Antibody variants against a PadR family regulator

The target was a PadR family transcriptional regulator from Bacillota, or possibly one domain of it: MQLSQFPQFEIIILHLLKQQDFSGEHIYQILNKHFQIIEGDILISLFFLQDTHLISSYSLENIVFYHIEDPGLVRYTTLKREYQNIHQSMEALFQNEKTKIQ

The starting design was an antibody Fv, numbered sequentially along each chain: VH: EVQLVESGGGLVQPGGSLRLSCAASGFTRPIKYGNWVRQAPGKGLEWVGQIIKKGSDITTHYAESVKGRFTISRDDSKNSLYLQMNSLKTEDTAVYYCARGLVKSILMAYWGQGTTVTVSS VL: DIVMTQTPLSLSVTPGQPASISCKSSQSVEDEYGITFLNWVLQKPGQSPQRLIYEVSKRYSGVPDRFSGSGSGTDFTLKISRVEAEDVGVYYCMQSDDNPTFGQGTKLEIK

Backbone model:
Amino acid sequence: MQLSQFPQFEIIILHLLKQQDFSGEHIYQILNKHFQIIEGDILISLFFLQDTHLISSYSLENIVFYHIEDPGLVRYTTLKREYQNIHQSMEALFQNEKTKIQ
Amino acid sequence: EVQLVESGGGLVQPGGSLRLSCAASGFTRPIKYGNWVRQAPGKGLEWVGQIIKKGSDITTHYAESVKGRFTISRDDSKNSLYLQMNSLKTEDTAVYYCARGLVKSILMAYWGQGTTVTVSS
Amino acid sequence: DIVMTQTPLSLSVTPGQPASISCKSSQSVEDEYGITFLNWVLQKPGQSPQRLIYEVSKRYSGVPDRFSGSGSGTDFTLKISRVEAEDVGVYYCMQSDDNPTFGQGTKLEIK
């Protein structure tokens, strides 16, 4: 089974496209606010999501826009739940770490 | 080629009703954003209202000057947008344009030729 | 409602000369993702409105590169580097961050 090269971008891109259709430039600008990234990394992630049929693309005014498909919505829900579970587990572990240092 | 064609304009007395239609053709994807924009004689453009479809969710918004009197609807089987105008006033006299888009940043990319509504005694 | 204020309301320009139109919004028209929904629309005499610029500075397909948009915050500008006879008409800025609103329009004429 092949996995995304940038799994952290998968959940974020699906989240954005759940809100509305965005261009690749929109997605790059939004992600670049939170991460130090290059545009190629976003293109790789978008290609993966298209290749796995989670999103689709179309041209509007000579700009490529992306749209989340039903499989992508299902995938997003799963990824969001998994992230939340991991976050809660890590917070519990970090609290134990703090109390052990004395 | 994308086309928008408005129809249904005409002469009507104050207090009357009129229904405008906007037929769309040439779009390759579902049209999510529908707007009505009007222009009174010798005046600028005034947004009247919009209808937005996101999946099964449909929302409408209206300019304060028409709220409660005008209703926007859509029929996706005919690729059409409608403006039902009730309790018409002389200040509603204008050319009415349909303006549509596929995404929020390009929500008025396509405009029709307009249909004239005259509200006069 | 977000109020859009254009200046000047009228311009008379010699062909080949530049033109500049200012548009101010009463509040930010930028969404939570950093996208600024400022648009420019042209209405030529006797015609319906036509698209020019979206997202402050992005030209629609078929719009000549002599048209450029700029600005940030609440202050925006449309520039025409070399006015041609076909550029005559009324220019509107319009925001679409919230319920769309138009500026008053700027009439461009040839001297």

Every structure and every effect on binding described here was predicted by computation rather than measured.

Consider first VH S105R, which was predicted to worsen binding greatly. In the parent sequence, meaning the best design so far, this CDR-H3 serine only grazed target His26 and Phe65. The mutant could not be placed reliably on the target, so one can only infer that a long, charged arginine was hard to accommodate. Ser105 stayed.

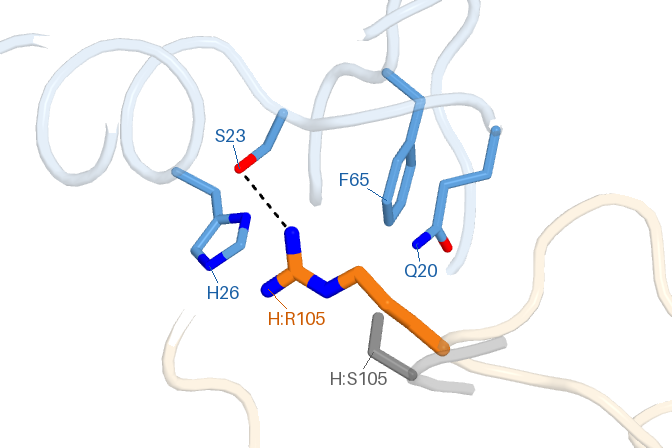
VH S105R, with the old side chain in gray, the new one in orange, and target Gln20, Ser23, His26 and Phe65 in blue. Throughout, dashed lines are the polar contacts of just the one model drawn; the text counts only contacts that most of the models share.

As predicted here, VL E55S would make binding much weaker. The CDR-L2 glutamate had hydrogen-bonded to target His26 and rested against it. The mutant gave no dependable structure, but a carboxylate is a good partner for a histidine ring, and the short, neutral serine probably could not replace it. Glu55 was kept.

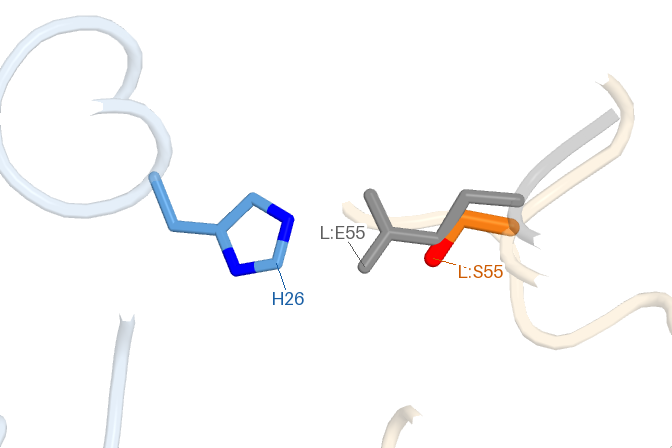
VL E55S, shown with target His26.

VL G34P with VL S61A: a worse predicted binder. Gly34 in CDR-L1 had brushed target Lys33, and Ser61 in CDR-L2 had made a backbone hydrogen bond to target Glu61. Proline restricts a loop's backbone and alanine lacks serine's hydroxyl, but the mutant's placement was uncertain and neither mutation could be singled out. Both were dropped.

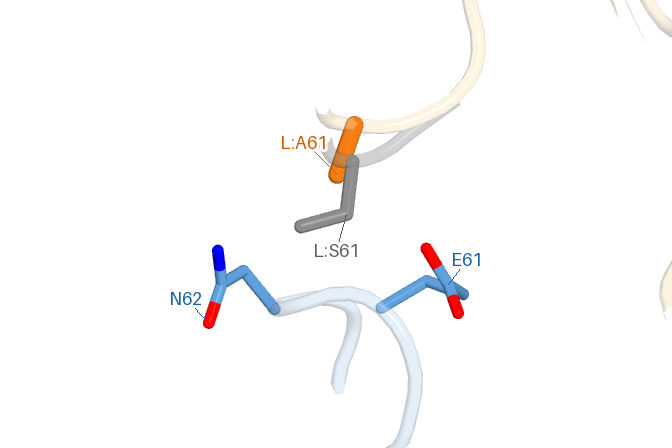
VL S61A, shown with target Glu61 and Asn62.

The model output for VH R29W with VH Y33N was impaired binding to the target. In CDR-H1, Arg29 had lain against target Tyr58, while Tyr33 had scarcely reached target Gln20. One mutation exchanged a flexible, charged side chain for a bulky ring system, and the other removed a ring. Without a trustworthy complex, the cause stayed unclear, and neither was retained.

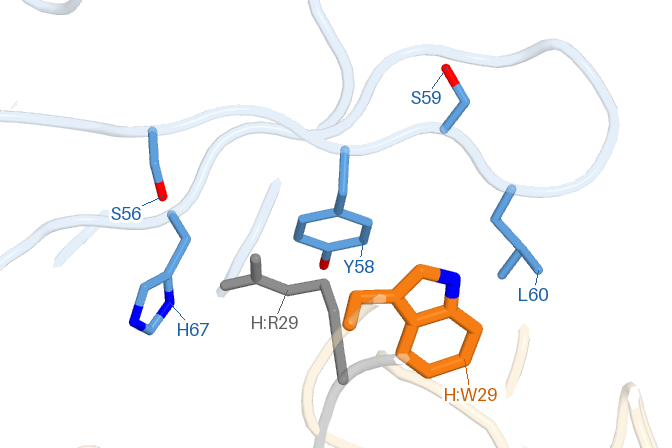
VH R29W, shown with target Ser56, Tyr58, Leu60 and His67.

Consider VL I35H, which sharply worsened computed binding. This CDR-L1 isoleucine had sat against target Phe22 and His26. The new contacts could not be established, although a flat, polar histidine plausibly suited those rings less well than a branched hydrocarbon did. The parent sequence was unchanged.

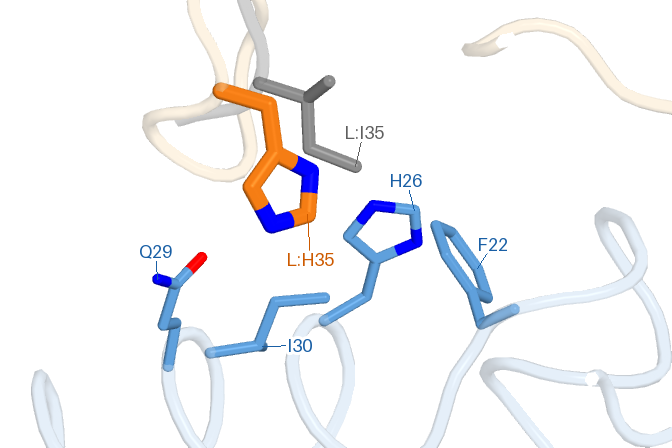
VL I35H, shown with target Phe22, His26, Gln29 and Ile30.

On this prediction, VH K54Y would make binding stronger. The CDR-H2 lysine had only skimmed target Gln19. Tyrosine lay along the target from Leu17 through Asp21 and against His67, hydrogen-bonding to the backbone of Leu17, Gln20 and Asp21 and to the Asp21 side chain. Elsewhere, VL Ser61 gained a hydrogen bond to target Glu61. A broad ring tipped with a hydroxyl seemed well suited to this spot, where a target helix ran into a loop and offered backbone partners. The mutant became the parent sequence.

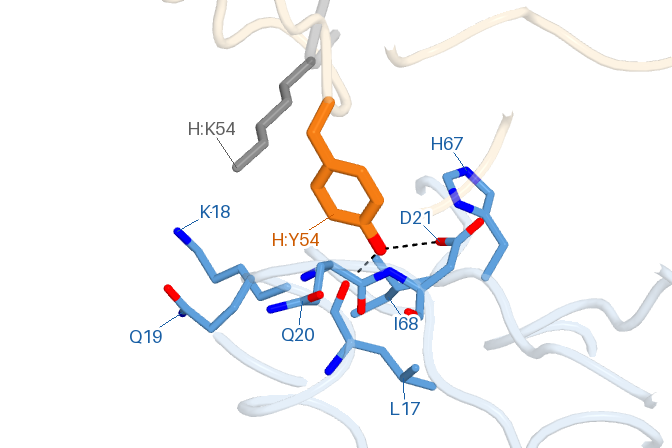
VH K54Y, shown with target Leu17 through Asp21, His67 and Ile68.

VL E55Y: a far worse binder in the model. The glutamate had supplied both a hydrogen bond and close contact to target His26, whereas the mutant had no reliable binding arrangement. Small and large hydroxyl-bearing residues had now both fared badly, suggesting that the carboxylate's charge or geometry mattered. Glu55 remained.

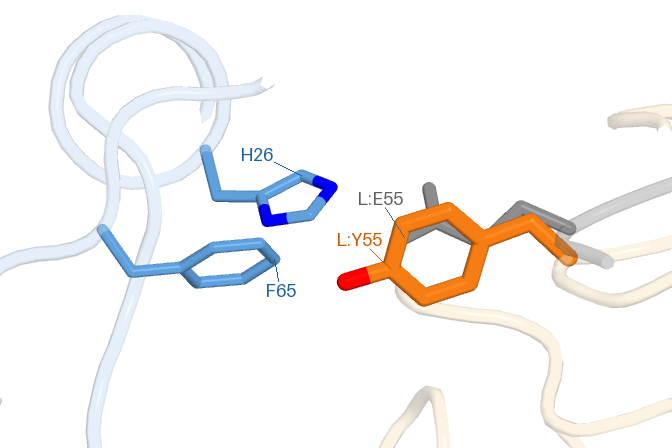
VL E55Y, shown with target His26.

The model output for VH I106M was improved binding to the target. Isoleucine and methionine at this CDR-H3 position both contacted target Leu60, Glu61 and Phe65, so no new partner explained the gain. The longer, unbranched methionine may have settled more comfortably onto the same largely hydrophobic patch. It joined VH K54Y in the parent sequence.

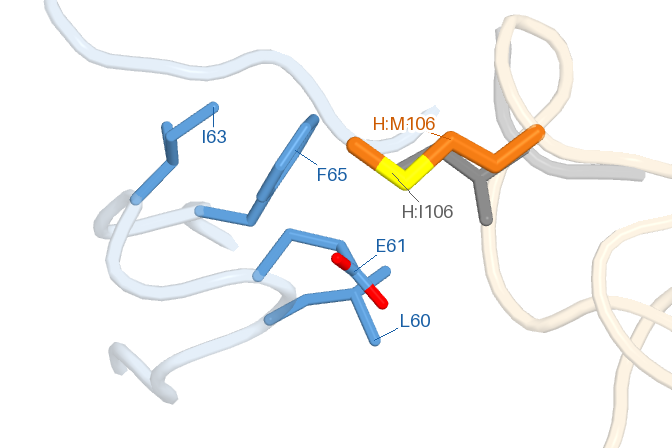
VH I106M, shown with target Leu60, Glu61, Ile63 and Phe65.

Consider VH V103T, which was predicted to worsen binding severely. The CDR-H3 valine had pressed against target Leu60 and Phe65, both on strands, but threonine kept only Phe65. The two side chains have nearly the same shape, with a hydroxyl replacing a methyl, so the likely cost was putting a polar group against a nonpolar surface. Val103 was retained.

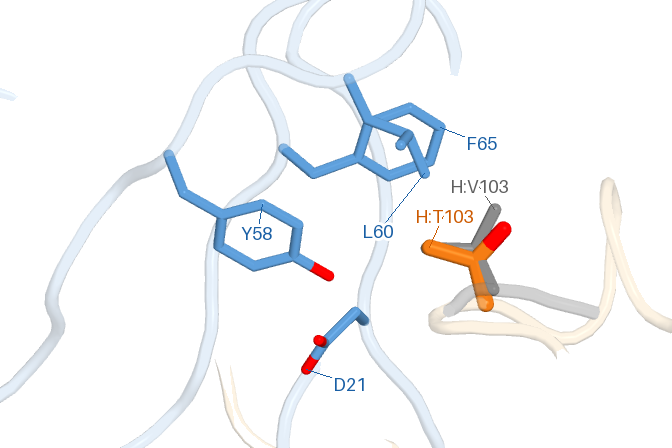
VH V103T, shown with target Asp21, Tyr58, Leu60 and Phe65.

On this prediction, VL Y60R would make binding little different. The CDR-L2 tyrosine had leaned on target Glu61, which arginine hardly reached despite its opposite charge. That glutamate also lost its contact with VH Met106 and a hydrogen bond from VL Ser61. These losses did not explain the even outcome, and the parent sequence kept its tyrosine.

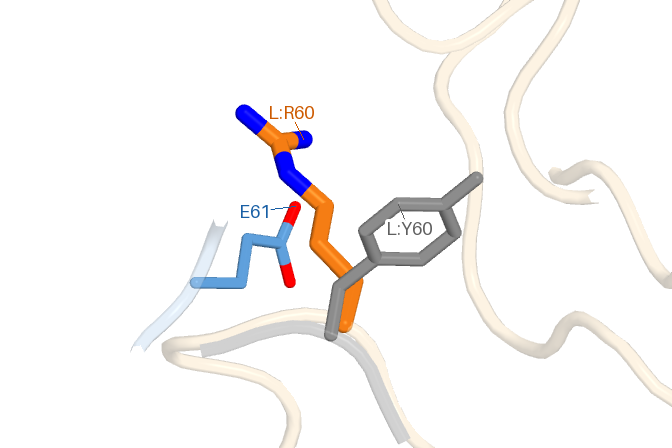
VL Y60R, shown with target Glu61.

VL Y33W: essentially no change in predicted binding. Like the CDR-L1 tyrosine, tryptophan covered target Leu16, Phe22 and Ile30, and it added a backbone hydrogen bond to target Lys33. Either aromatic residue apparently served this hydrophobic patch, and the extra bond brought no clear benefit. The mutation was not carried forward.

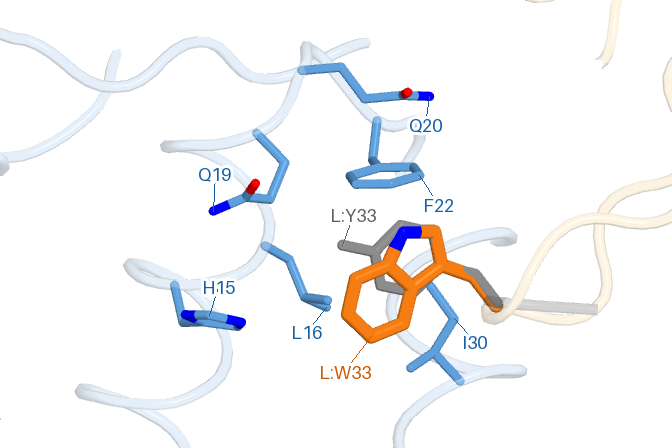
VL Y33W, shown with target Leu16, Phe22 and Ile30.

The model output for VH G55H with VL F37Y was improved binding to the target. Neither original residue had made a lasting target contact. In CDR-H2, the new His55 nestled against target His67, Ile68 and Leu73 and hydrogen-bonded to the Ile68 backbone, while Tyr37 in CDR-L1 just brushed target Gln20. VH Tyr54 lost its bond to the Gln20 backbone. Histidine's ring can provide packing and hydrogen bonding together, but neither mutation was tested alone, so the gain belonged to the pair. Both entered the parent sequence.

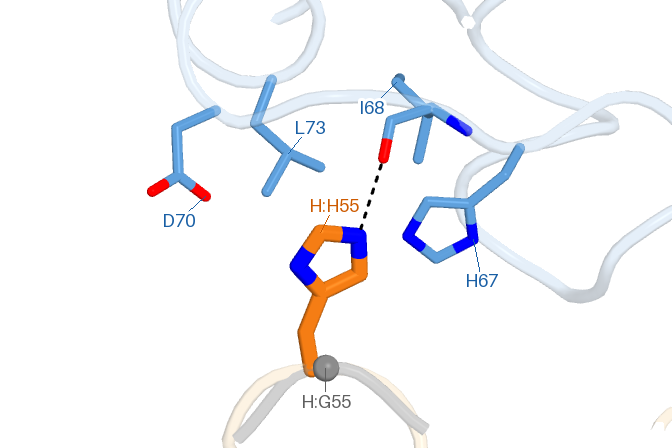
VH G55H, shown with target His67, Ile68, Asp70 and Leu73.

Consider VL E55H, which worsened modelled binding. The hydrogen bond and packing with target His26 dwindled to a glancing touch, and VL Ile35 came away from target Phe22. Histidine can form hydrogen bonds, but it seemed to lack the charge or geometry that glutamate brought here. The mutation was discarded.

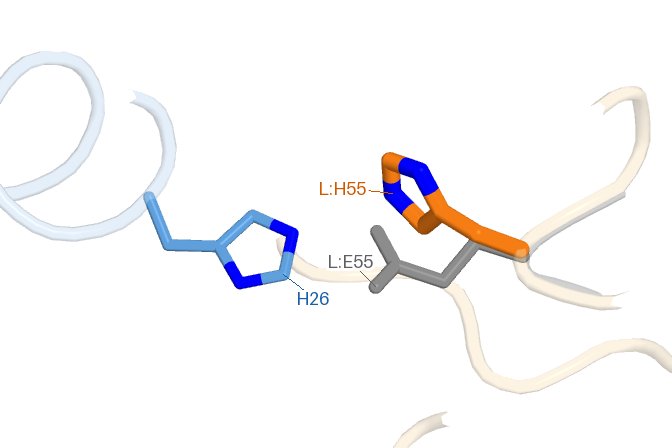
VL E55H, shown with target His26.

On this prediction, VH R29V with VH V103F would make binding much weaker. Val29 kept arginine's contact with target Tyr58 and added Leu60. Phe103 kept target Phe65 but exchanged Leu60 for Asp21. Elsewhere, VH Tyr110 gained a hydrogen bond to target Glu61, while VH Lys104 lost target Gln20 and VH Met106 lost target Leu60 and Glu61. The large ring may have displaced CDR-H3, although the two mutations' effects could not be separated. Neither was kept.

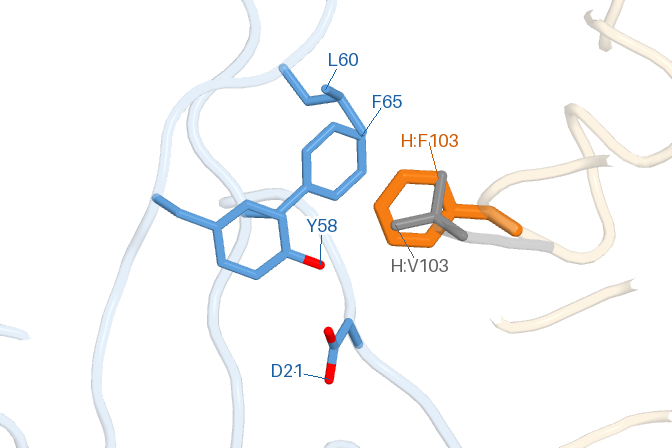
VH V103F, shown with target Asp21, Tyr58, Leu60 and Phe65.

VL D31G: about the same computed binding. This CDR-L1 aspartate had made only marginal contact with target Gln20, and glycine had no persistent partner. The side chain probably contributed little, and the parent sequence stood.

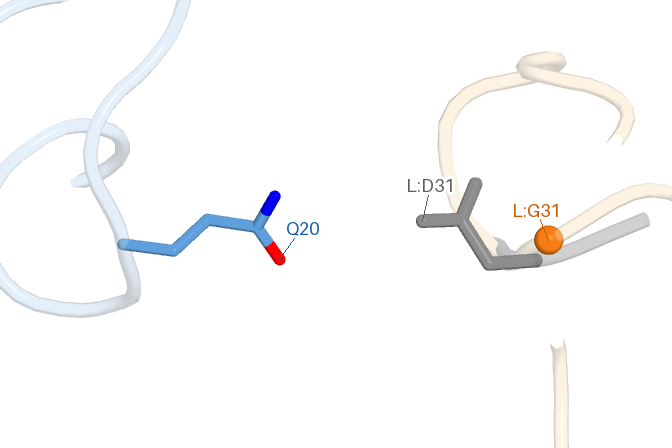
VL D31G, shown with target Gln20.

The model output for VL Y33D with VL E55L was impaired binding to the target. Asp33 held on to target Ile30 but lost Leu16 and Phe22. Leu55 still lay against target His26 without the hydrogen bond, and VL Ile35 lost target Phe22. A small charged residue on a hydrophobic patch, the missing hydrogen bond, or both could have been responsible. The pair was set aside.

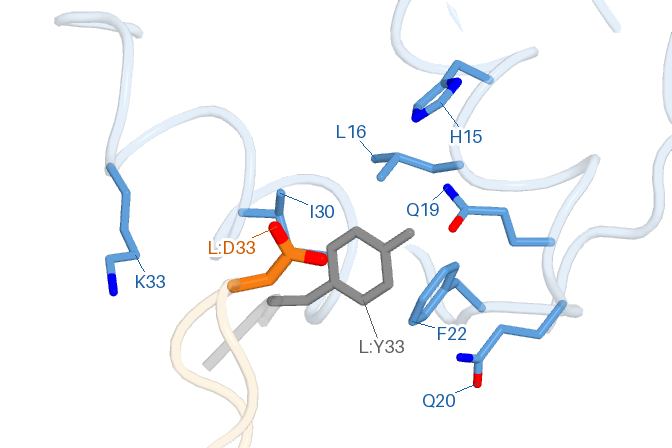
VL Y33D, shown with target Leu16, Phe22, Ile30 and Lys33.

Consider VH K104N, which left predicted binding largely alone. The CDR-H3 lysine had rested against target Gln20, and asparagine kept that contact while adding a hydrogen bond. A bond between amides may gain little over the bonds to water that it replaces. Lys104 stayed.

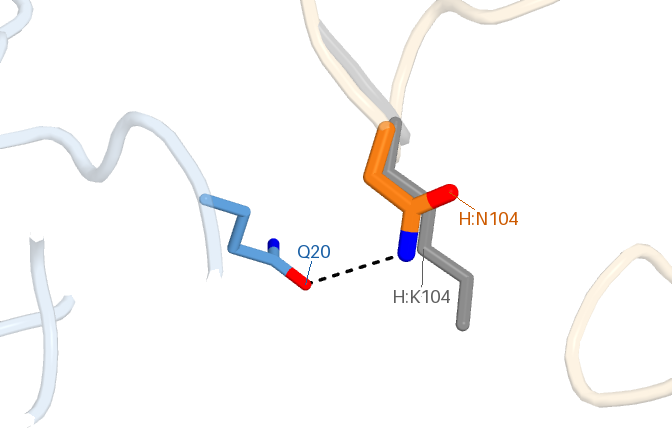
VH K104N, shown with target Gln20.

On this prediction, VL Y54R would make binding scarcely different. This framework tyrosine had lightly touched target Glu61 and Ile63, and arginine grazed only Ile63. The position seemed too peripheral for the exchange to matter, and the mutation was not adopted.

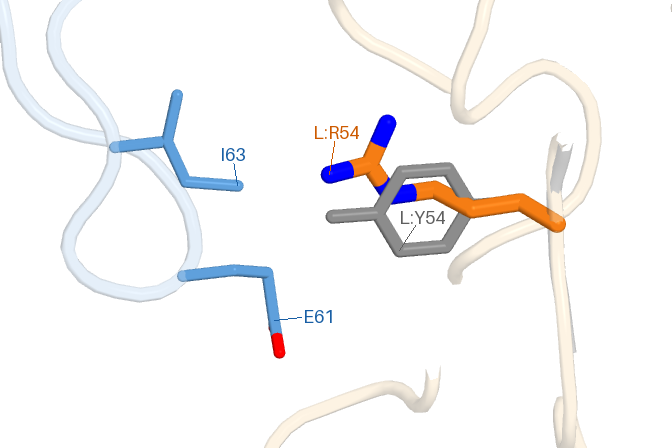
VL Y54R, shown with target Glu61 and Ile63.

The best design overall, predicted to bind far better than the start and with a confidently modelled interface, carried VH K54Y, VH G55H, VH I106M and VL F37Y: VH: EVQLVESGGGLVQPGGSLRLSCAASGFTRPIKYGNWVRQAPGKGLEWVGQIIKYHSDITTHYAESVKGRFTISRDDSKNSLYLQMNSLKTEDTAVYYCARGLVKSMLMAYWGQGTTVTVSS VL: DIVMTQTPLSLSVTPGQPASISCKSSQSVEDEYGITYLNWVLQKPGQSPQRLIYEVSKRYSGVPDRFSGSGSGTDFTLKISRVEAEDVGVYYCMQSDDNPTFGQGTKLEIK

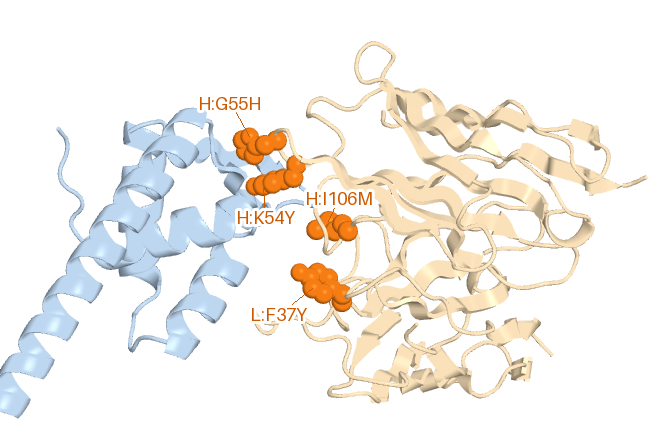
The whole final complex, with the target in pale blue, the binder in pale orange and the side chains that differ from the start as orange spheres.

Taken together, the predictions favored nonpolar cover for two target patches. The strand surface around Leu60 and Phe65 took VH Leu102, a compact valine at VH 103 and a flexible methionine at VH 106, with VH Arg29 on neighboring Tyr58. The patch around Leu16, Phe22 and Ile30 took an aromatic residue, tyrosine or tryptophan, at VL 33 and isoleucine at VL 35.

Among polar contacts, they favored glutamate at VL 55 facing target His26 and tyrosine at VH 54 along target Leu17 to Asp21. Histidine at VH 55, against target Ile68, was favored in combination with VL Tyr37. Salt bridges from VH Lys32 to target Asp21 and from VL Arg51 to target Glu61 were also present, though never varied.

The predictions disfavored a polar residue at VH 103, histidine at VL 35, arginine at VH 105 and every replacement tried for VL Glu55. Phenylalanine at VH 103 and aspartate at VL 33 were suspect too, but only on the evidence of double mutants. The substitutions tried at VL 31, VL 54, VL 60 and VH 104 made little difference, and an added hydrogen bond did not always improve predicted binding.